The starting design is a 69-residue minibinder that lays two helices against a largely helical target, an Hpt domain-containing protein from Mycetocola. All structures and binding effects described here are computed predictions, and none has been measured.

Target sequence: MVNTPLITTTHPDDTGHPPLLDPAALDSLLDSLESDESALDGFVARFMGHWPARLQRAELSIRSLDTVAAQDCALSIKVAAQMVGAMQLAAYGAALESLARTGRLHEAEPFLPALQAVGDATLRELAVLRKLDLAA

Starting design: KKKLNLKILKKQLKSLKRIKRRIKRDNFDDDHDDDDDDDTHSEFLEDLEDEFEFAKKILRKIVKSDKKK

Folding the sequences together gives this model.
Amino acid sequence: MVNTPLITTTHPDDTGHPPLLDPAALDSLLDSLESDESALDGFVARFMGHWPARLQRAELSIRSLDTVAAQDCALSIKVAAQMVGAMQLAAYGAALESLARTGRLHEAEPFLPALQAVGDATLRELAVLRKLDLAA
Amino acid sequence: KKKLNLKILKKQLKSLKRIKRRIKRDNFDDDHDDDDDDDTHSEFLEDLEDEFEFAKKILRKIVKSDKKK
Repeated sequence: MVNTPLITTTHPDDTGHPPLLDPAALDSLLDSLESDESALDGFVARFMGHWPARLQRAELSIRSLDTVAAQDCALSIKVAAQMVGAMQLAAYGAALESLARTGRLHEAEPFLPALQAVGDATLRELAVLRKLDLAA
Repeated sequence: KKKLNLKILKKQLKSLKRIKRRIKRDNFDDDHDDDDDDDTHSEFLEDLEDEFEFAKKILRKIVKSDKKK
């Protein structure tokens, strides 16, 4: 455990901690899509379906110390998480991107269990919130 | 509110476009050995394509909202 305060499943009213998933961000995103729920749920479903491969790519690039691949993957995680309101996952993506960009990728491997746990929890919350099926 | 999303979204689009171009160039330079691992690049590229197209859809809708006159 890397003992980062960003690995919390508590609600945002815990001072200084981002929420796992901000449902208001999804509502705001839906409003920006002119209430096109099919477009939103399609993206959310694909985000959920791509997560195992994205996690695997992050694990591979970090363990092989492939700085370019790790930075690309971490940035992709941050961007996708920000779009769906996954604030904790986005924070992990940003932290991992920073480690890769600043020549500190060798410090990233201890974050992988937390990245997986936060990502998996995010998918479960998205599935509940949008009434989507978890893809095995 | 929407203005903050626009700045963030444009930055995200630029970053995703740069990553997508890099991965496509790497695939092209593989010399068509076809031994393995091409599926890993294909899955990540599809993931990036989905993110990029969704971000473009949001950006187009925000821009249309600004020009609604």

The binder's first helix runs along the target's V68, D72, L75, V79 and Q82. Its second helix passes a basic patch formed by the target's R46, R54 and R57, then reaches a hydrophobic surface around L29, L33, F43 and M83. Each mutant is made from the best design so far and compared with it.

## F44→Y

The binder's F44, on the second helix, rests against the target's R57, D72, C73 and S76. With tyrosine there, the predicted effect is negative. The mutant has no reliable pose, so we can only speculate that the added hydroxyl is hard to accommodate.

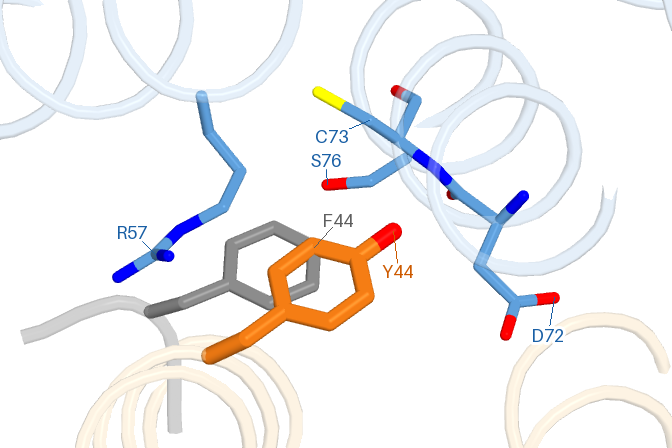
F44→Y near the target's R57, D72, C73 and S76, with the old side chain gray, the new one orange and target residues blue. Dashes in these pictures mark polar contacts in a single prediction; the discussion ignores those that don't recur across predictions.

## R22→V

On the first helix, the binder's R22 touches the target's V68 and forms a salt bridge with D72. Valine has a negative predicted effect, and its placement on the target is uncertain. A short, neutral side chain cannot pair with D72, which may explain the loss.

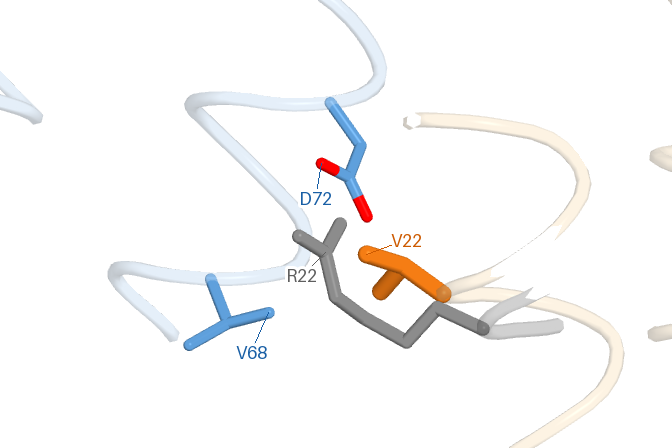
R22→V near the target's V68 and D72, with the mutant laid onto the earlier pose.

## F44→H

Histidine puts a smaller, polar ring where F44 meets the target's R57, D72, C73 and S76. The predicted effect is neutral. H44 contacts only R57, adding a hydrogen bond to it, and the binder's D47 gains a salt bridge to the same arginine. These polar contacts may offset the lost packing. The starting design stays in place.

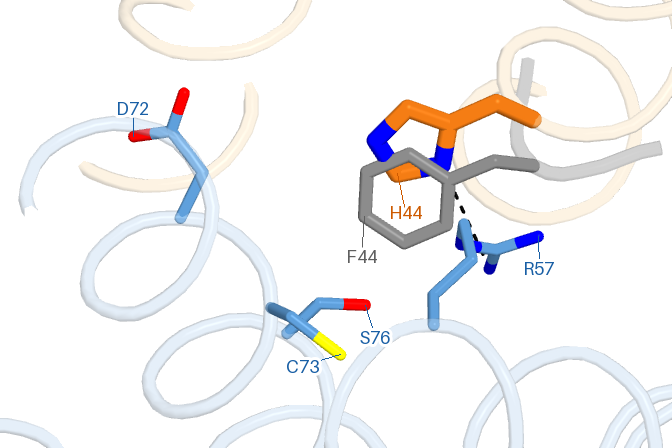
F44→H with the target's R57, D72, C73 and S76.

## E51→A

The binder's E51, midway along the second helix, makes a salt bridge with the target's R54, hydrogen-bonds to S76 and touches A80. Trimming it to alanine has a positive predicted effect, and the mutation is carried forward.

A51 only grazes the target's F43 and M83, and the binder's F44 loses touch with C73, so new contacts hardly explain the gain. Perhaps burying a carboxylate near hydrophobic residues costs more in lost water interactions than its polar partners repay.

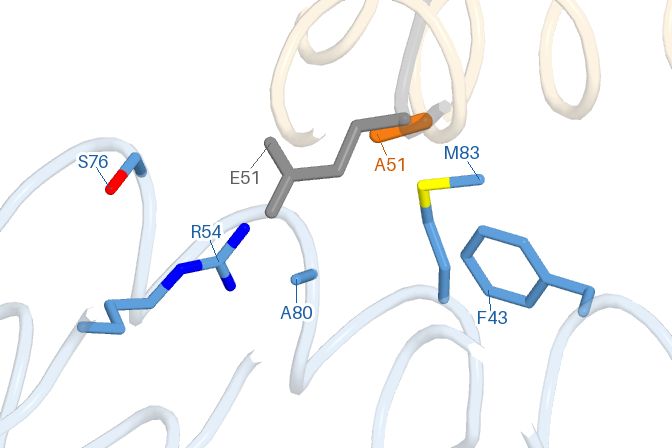
E51→A with the target's F43, R54, S76, A80 and M83.

## K61→Q

Late in the second helix, the binder's K61 lies against the target's S32, L33 and E34, forming a salt bridge with the glutamate. For glutamine, the predicted effect is negative. Q61 just brushes S32 and E34, suggesting that lysine's reach and charge are both useful here.

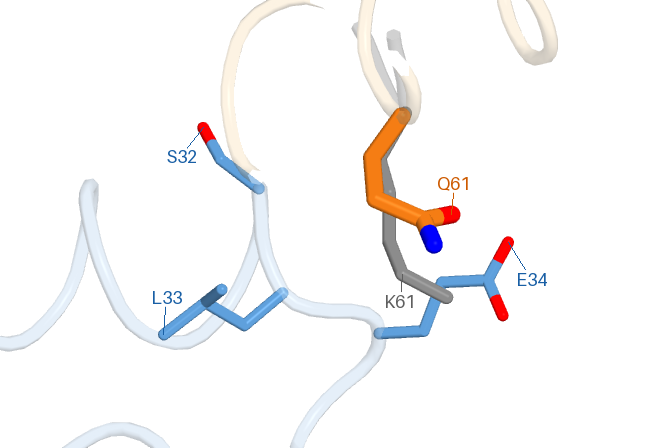
K61→Q with the target's S32, L33 and E34.

## D50→Q

The binder's D50 pairs with the target's R46 through a salt bridge and hydrogen-bonds to H50. The predicted effect of glutamine is negative. Q50 still leans on R46, but both polar interactions are gone, and a new contact between the binder's E43 and the target's A53 apparently cannot make up for them.

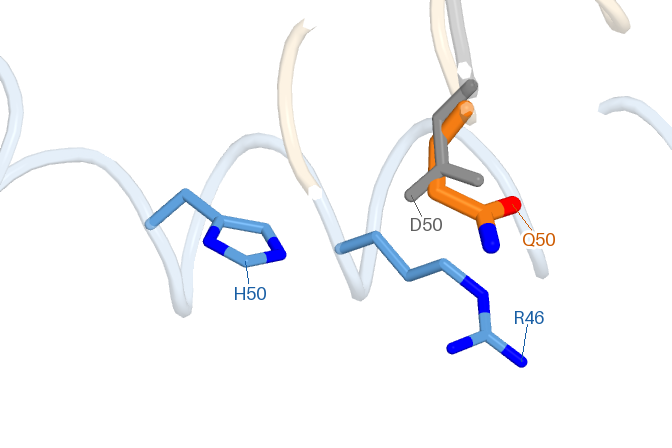
D50→Q with the target's R46 and H50.

## D47→I

One turn earlier, the binder's D47 touches the target's H50 and makes a salt bridge with R54. Isoleucine gives a positive predicted effect, making E51→A/D47→I the best design so far.

I47 packs against both H50 and R54. The binder's F44 also regains the target's C73, and its D50 settles against H50. A histidine ring and an arginine's carbon chain offer surfaces to pack on, and covering them is probably worth more here than the charge pair.

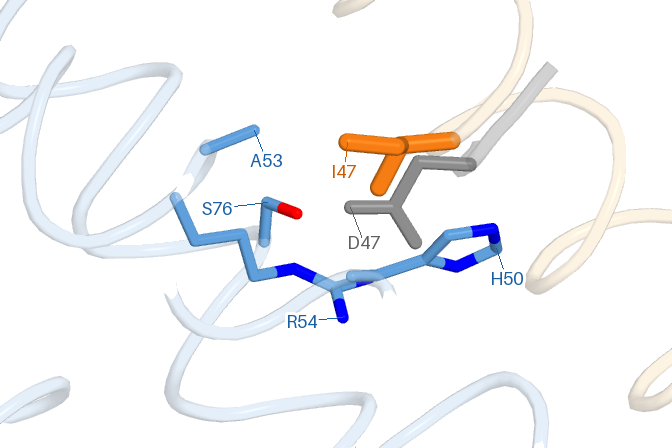
D47→I with the target's H50, A53, R54 and S76.

## K69→Q

K69, the binder's last residue, has no lasting contact with the target. Changing it to glutamine has a neutral predicted effect. Q69 finds no steady partner either, as might be expected of a loose tail, and lysine stays.

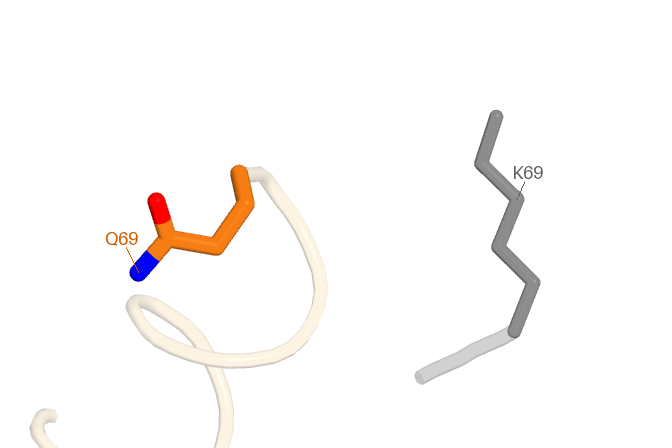
K69→Q, with the old binder laid onto the new pose and no target residue close enough to draw.

## F44→E

This mutation puts an acid in place of F44, which again touches the target's R57, D72, C73 and S76. The predicted effect is neutral, so phenylalanine remains. E44 forms a salt bridge with R57, while the binder's F54 picks up the target's M83. As with histidine, a polar link to R57 seems able to stand in for broader packing.

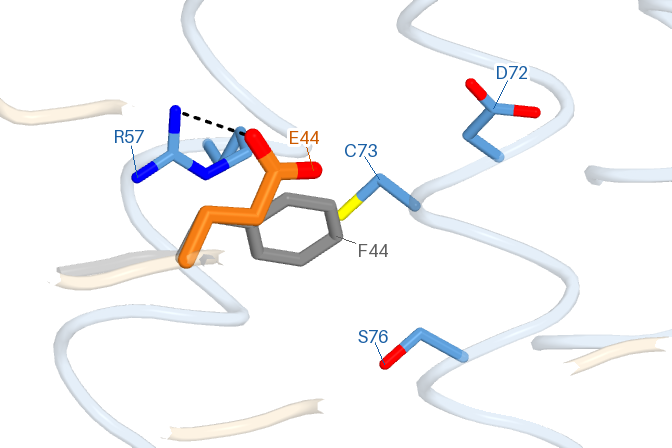
F44→E with the target's R57, D72, C73 and S76.

## Q12→F

The binder's Q12, on the first helix, sits against the target's V79 and hydrogen-bonds to Q82. With phenylalanine, the predicted effect is negative. F12 keeps V79 but cannot make the hydrogen bond. The binder's S15 and L16 also lose the target's L75 and V79, respectively, so the bulky ring may be nudging the helix away.

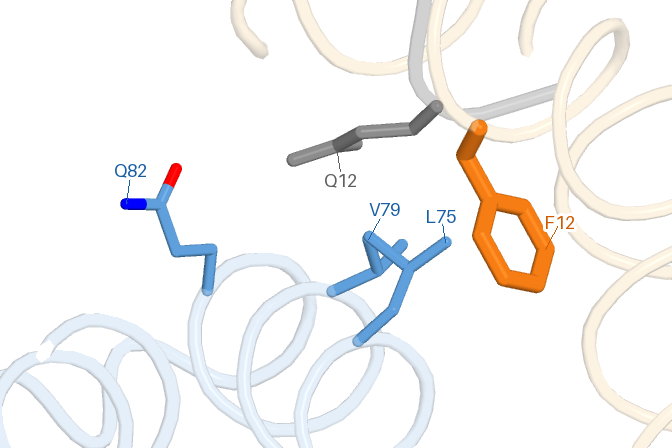
Q12→F with the target's L75, V79 and Q82.

## L16→H

A turn further along, the binder's L16 makes a hydrophobic contact with the target's V79. Histidine's predicted effect is strongly negative. No trustworthy pose emerges, but a polar ring plausibly fits poorly against valine and may also disturb the binder's own packing.

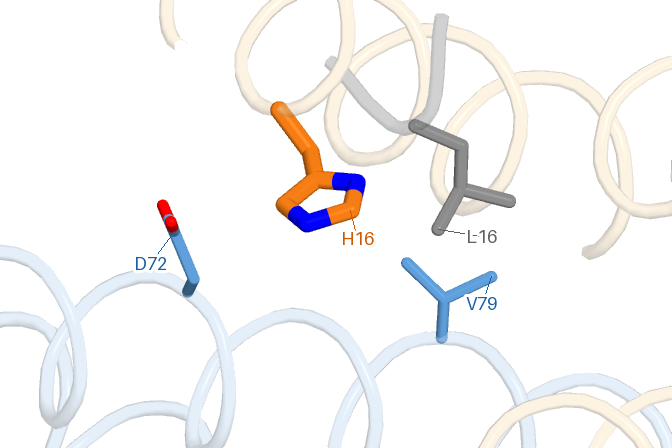
L16→H near the target's D72 and V79, with the mutant laid onto the earlier pose.

## I8→A

Early in the first helix, the binder's I8 only skims the target's Q82. Shortening it to alanine is neutral in the prediction, and the mutation is not kept. A8 has no steady contact. The binder's S15, L16 and I19 lose packing on the target's L75 and V79, while its F54 gains M83 and its I62 gains S32. These shifts may roughly cancel.

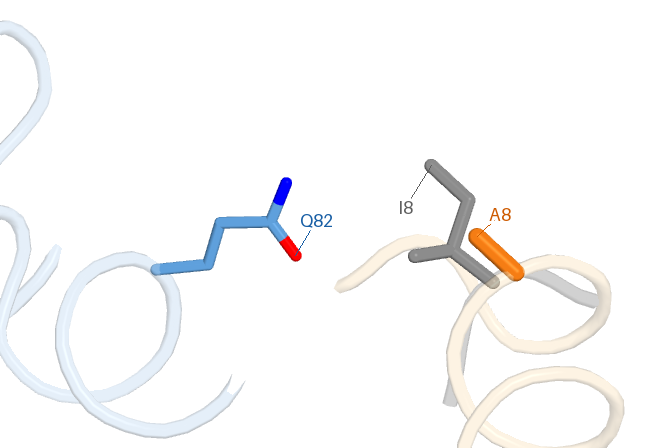
I8→A with the target's Q82.

## L9→W

The neighboring binder residue, L9, makes no consistent contact with the target. With tryptophan, the predicted effect is positive, and the mutation joins E51→A/D47→I in the best design so far.

W9 reaches the target's L29 and M83, and the binder's I58 adds a contact with L33. The large indole ring likely covers hydrophobic surface that leucine was too small to reach.

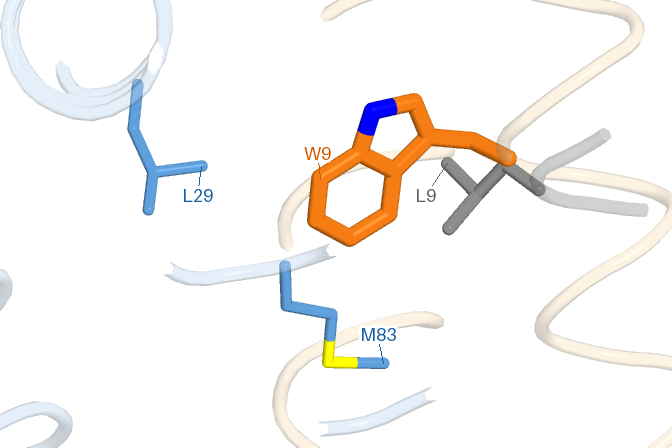
L9→W with the target's L29 and M83.

## K20→M

The binder's K20, on the first helix, also lacks a steady target partner. Methionine has a negative predicted effect. M20 finds no partner of its own, so local contacts do not explain the result. The cause may be indirect: although the binder's F44 gains the target's D72, its L4 loses S28 and L29, and its W9 also slips off L29.

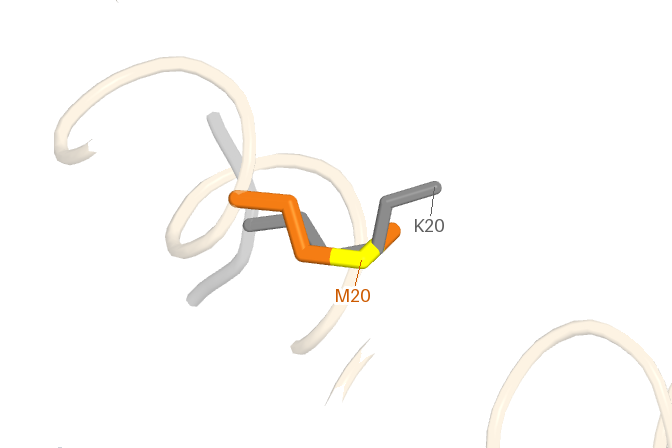
K20→M, with no target residue close enough to draw.

## F54→V

On the second helix, the binder's F54 nestles against the target's L29, L33 and F43. The predicted effect of valine is neutral, and phenylalanine is retained. V54 touches F43 and M83 instead. The binder's L4 and W9 leave the target's L29, but W9 gains V79 and Q82, and L16 gains L75. This repacking may compensate for the missing ring.

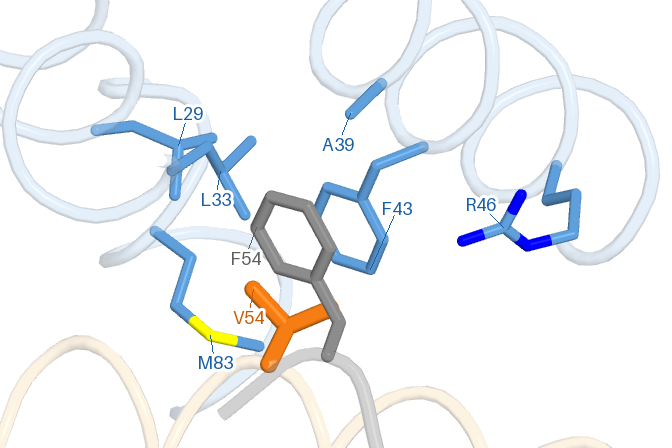
F54→V with the target's L29, L33, A39, F43, R46 and M83.

## K3→R

K3 lies in the binder's opening loop, without a persistent target contact. Swapping it for arginine is predicted to be neutral. R3 preserves the charge and likewise has no stable partner, so the best design so far stands.

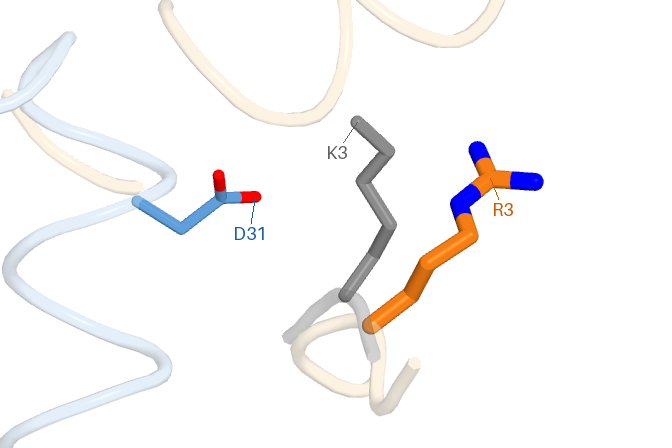
K3→R with the target's D31.

## I58→V

The binder's I58, on the second helix, packs against the target's L29 and L33. Valine, one carbon smaller, has a neutral predicted effect and is not adopted. V58 holds both leucines, which probably explains the tolerance. Around it, the binder's L4 and K57 lose contacts, while its N5 and I62 gain the target's S32 and its Q12 gains M83.

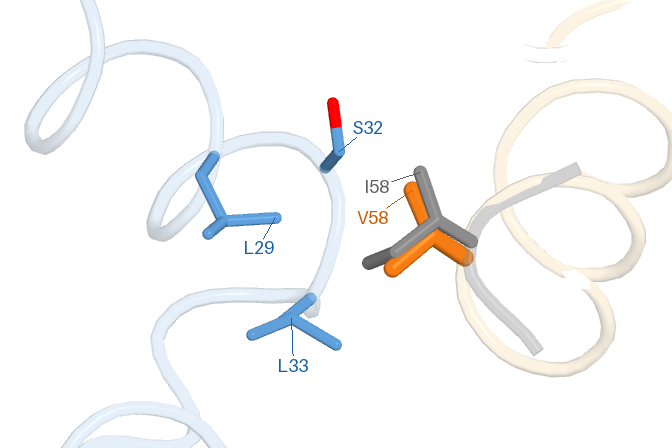
I58→V with the target's L29, S32 and L33.

## What this target wants

The best design overall carries L9→W/D47→I/E51→A. Its predicted binding is far better than the starting design's, and its interface is modelled with confidence.

Final design: KKKLNLKIWKKQLKSLKRIKRRIKRDNFDDDHDDDDDDDTHSEFLEILEDAFEFAKKILRKIVKSDKKK

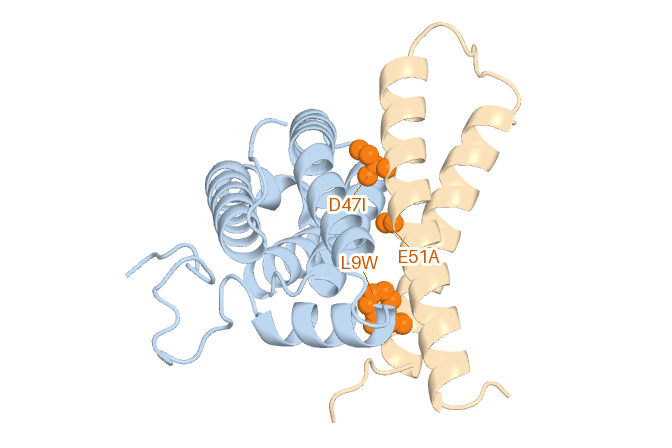
The final complex, with the target pale blue, the binder pale orange and side chains that differ from the start shown as orange spheres.

The predictions favor hydrophobic cover over the target's L29, L33, F43 and M83, supplied by the binder's W9, F54 and I58. Tryptophan beats leucine at position 9, while valine is tolerated at either 54 or 58. They also favor the binder's L16 against the target's V79, a branched hydrophobic side chain at 47 against the target's H50 and R54, and a small, uncharged one at 51.

Selected polar contacts appear to matter too: the binder's R22 with the target's D72, D50 with R46, K61 with E34, and Q12 with Q82. Binder position 44, beside the target's R57, accepts phenylalanine, histidine or glutamate. The conservative changes tried at positions 3 and 69 make little predicted difference.

Above all, the predictions argue against histidine at binder position 16. They also disfavor tyrosine at 44, phenylalanine at 12, methionine at 20, and the neutral replacements tried at 22, 50 and 61. Salt bridges need judging individually, since both acids that pair with the target's R54 in the starting design give way to nonpolar residues with a predicted gain.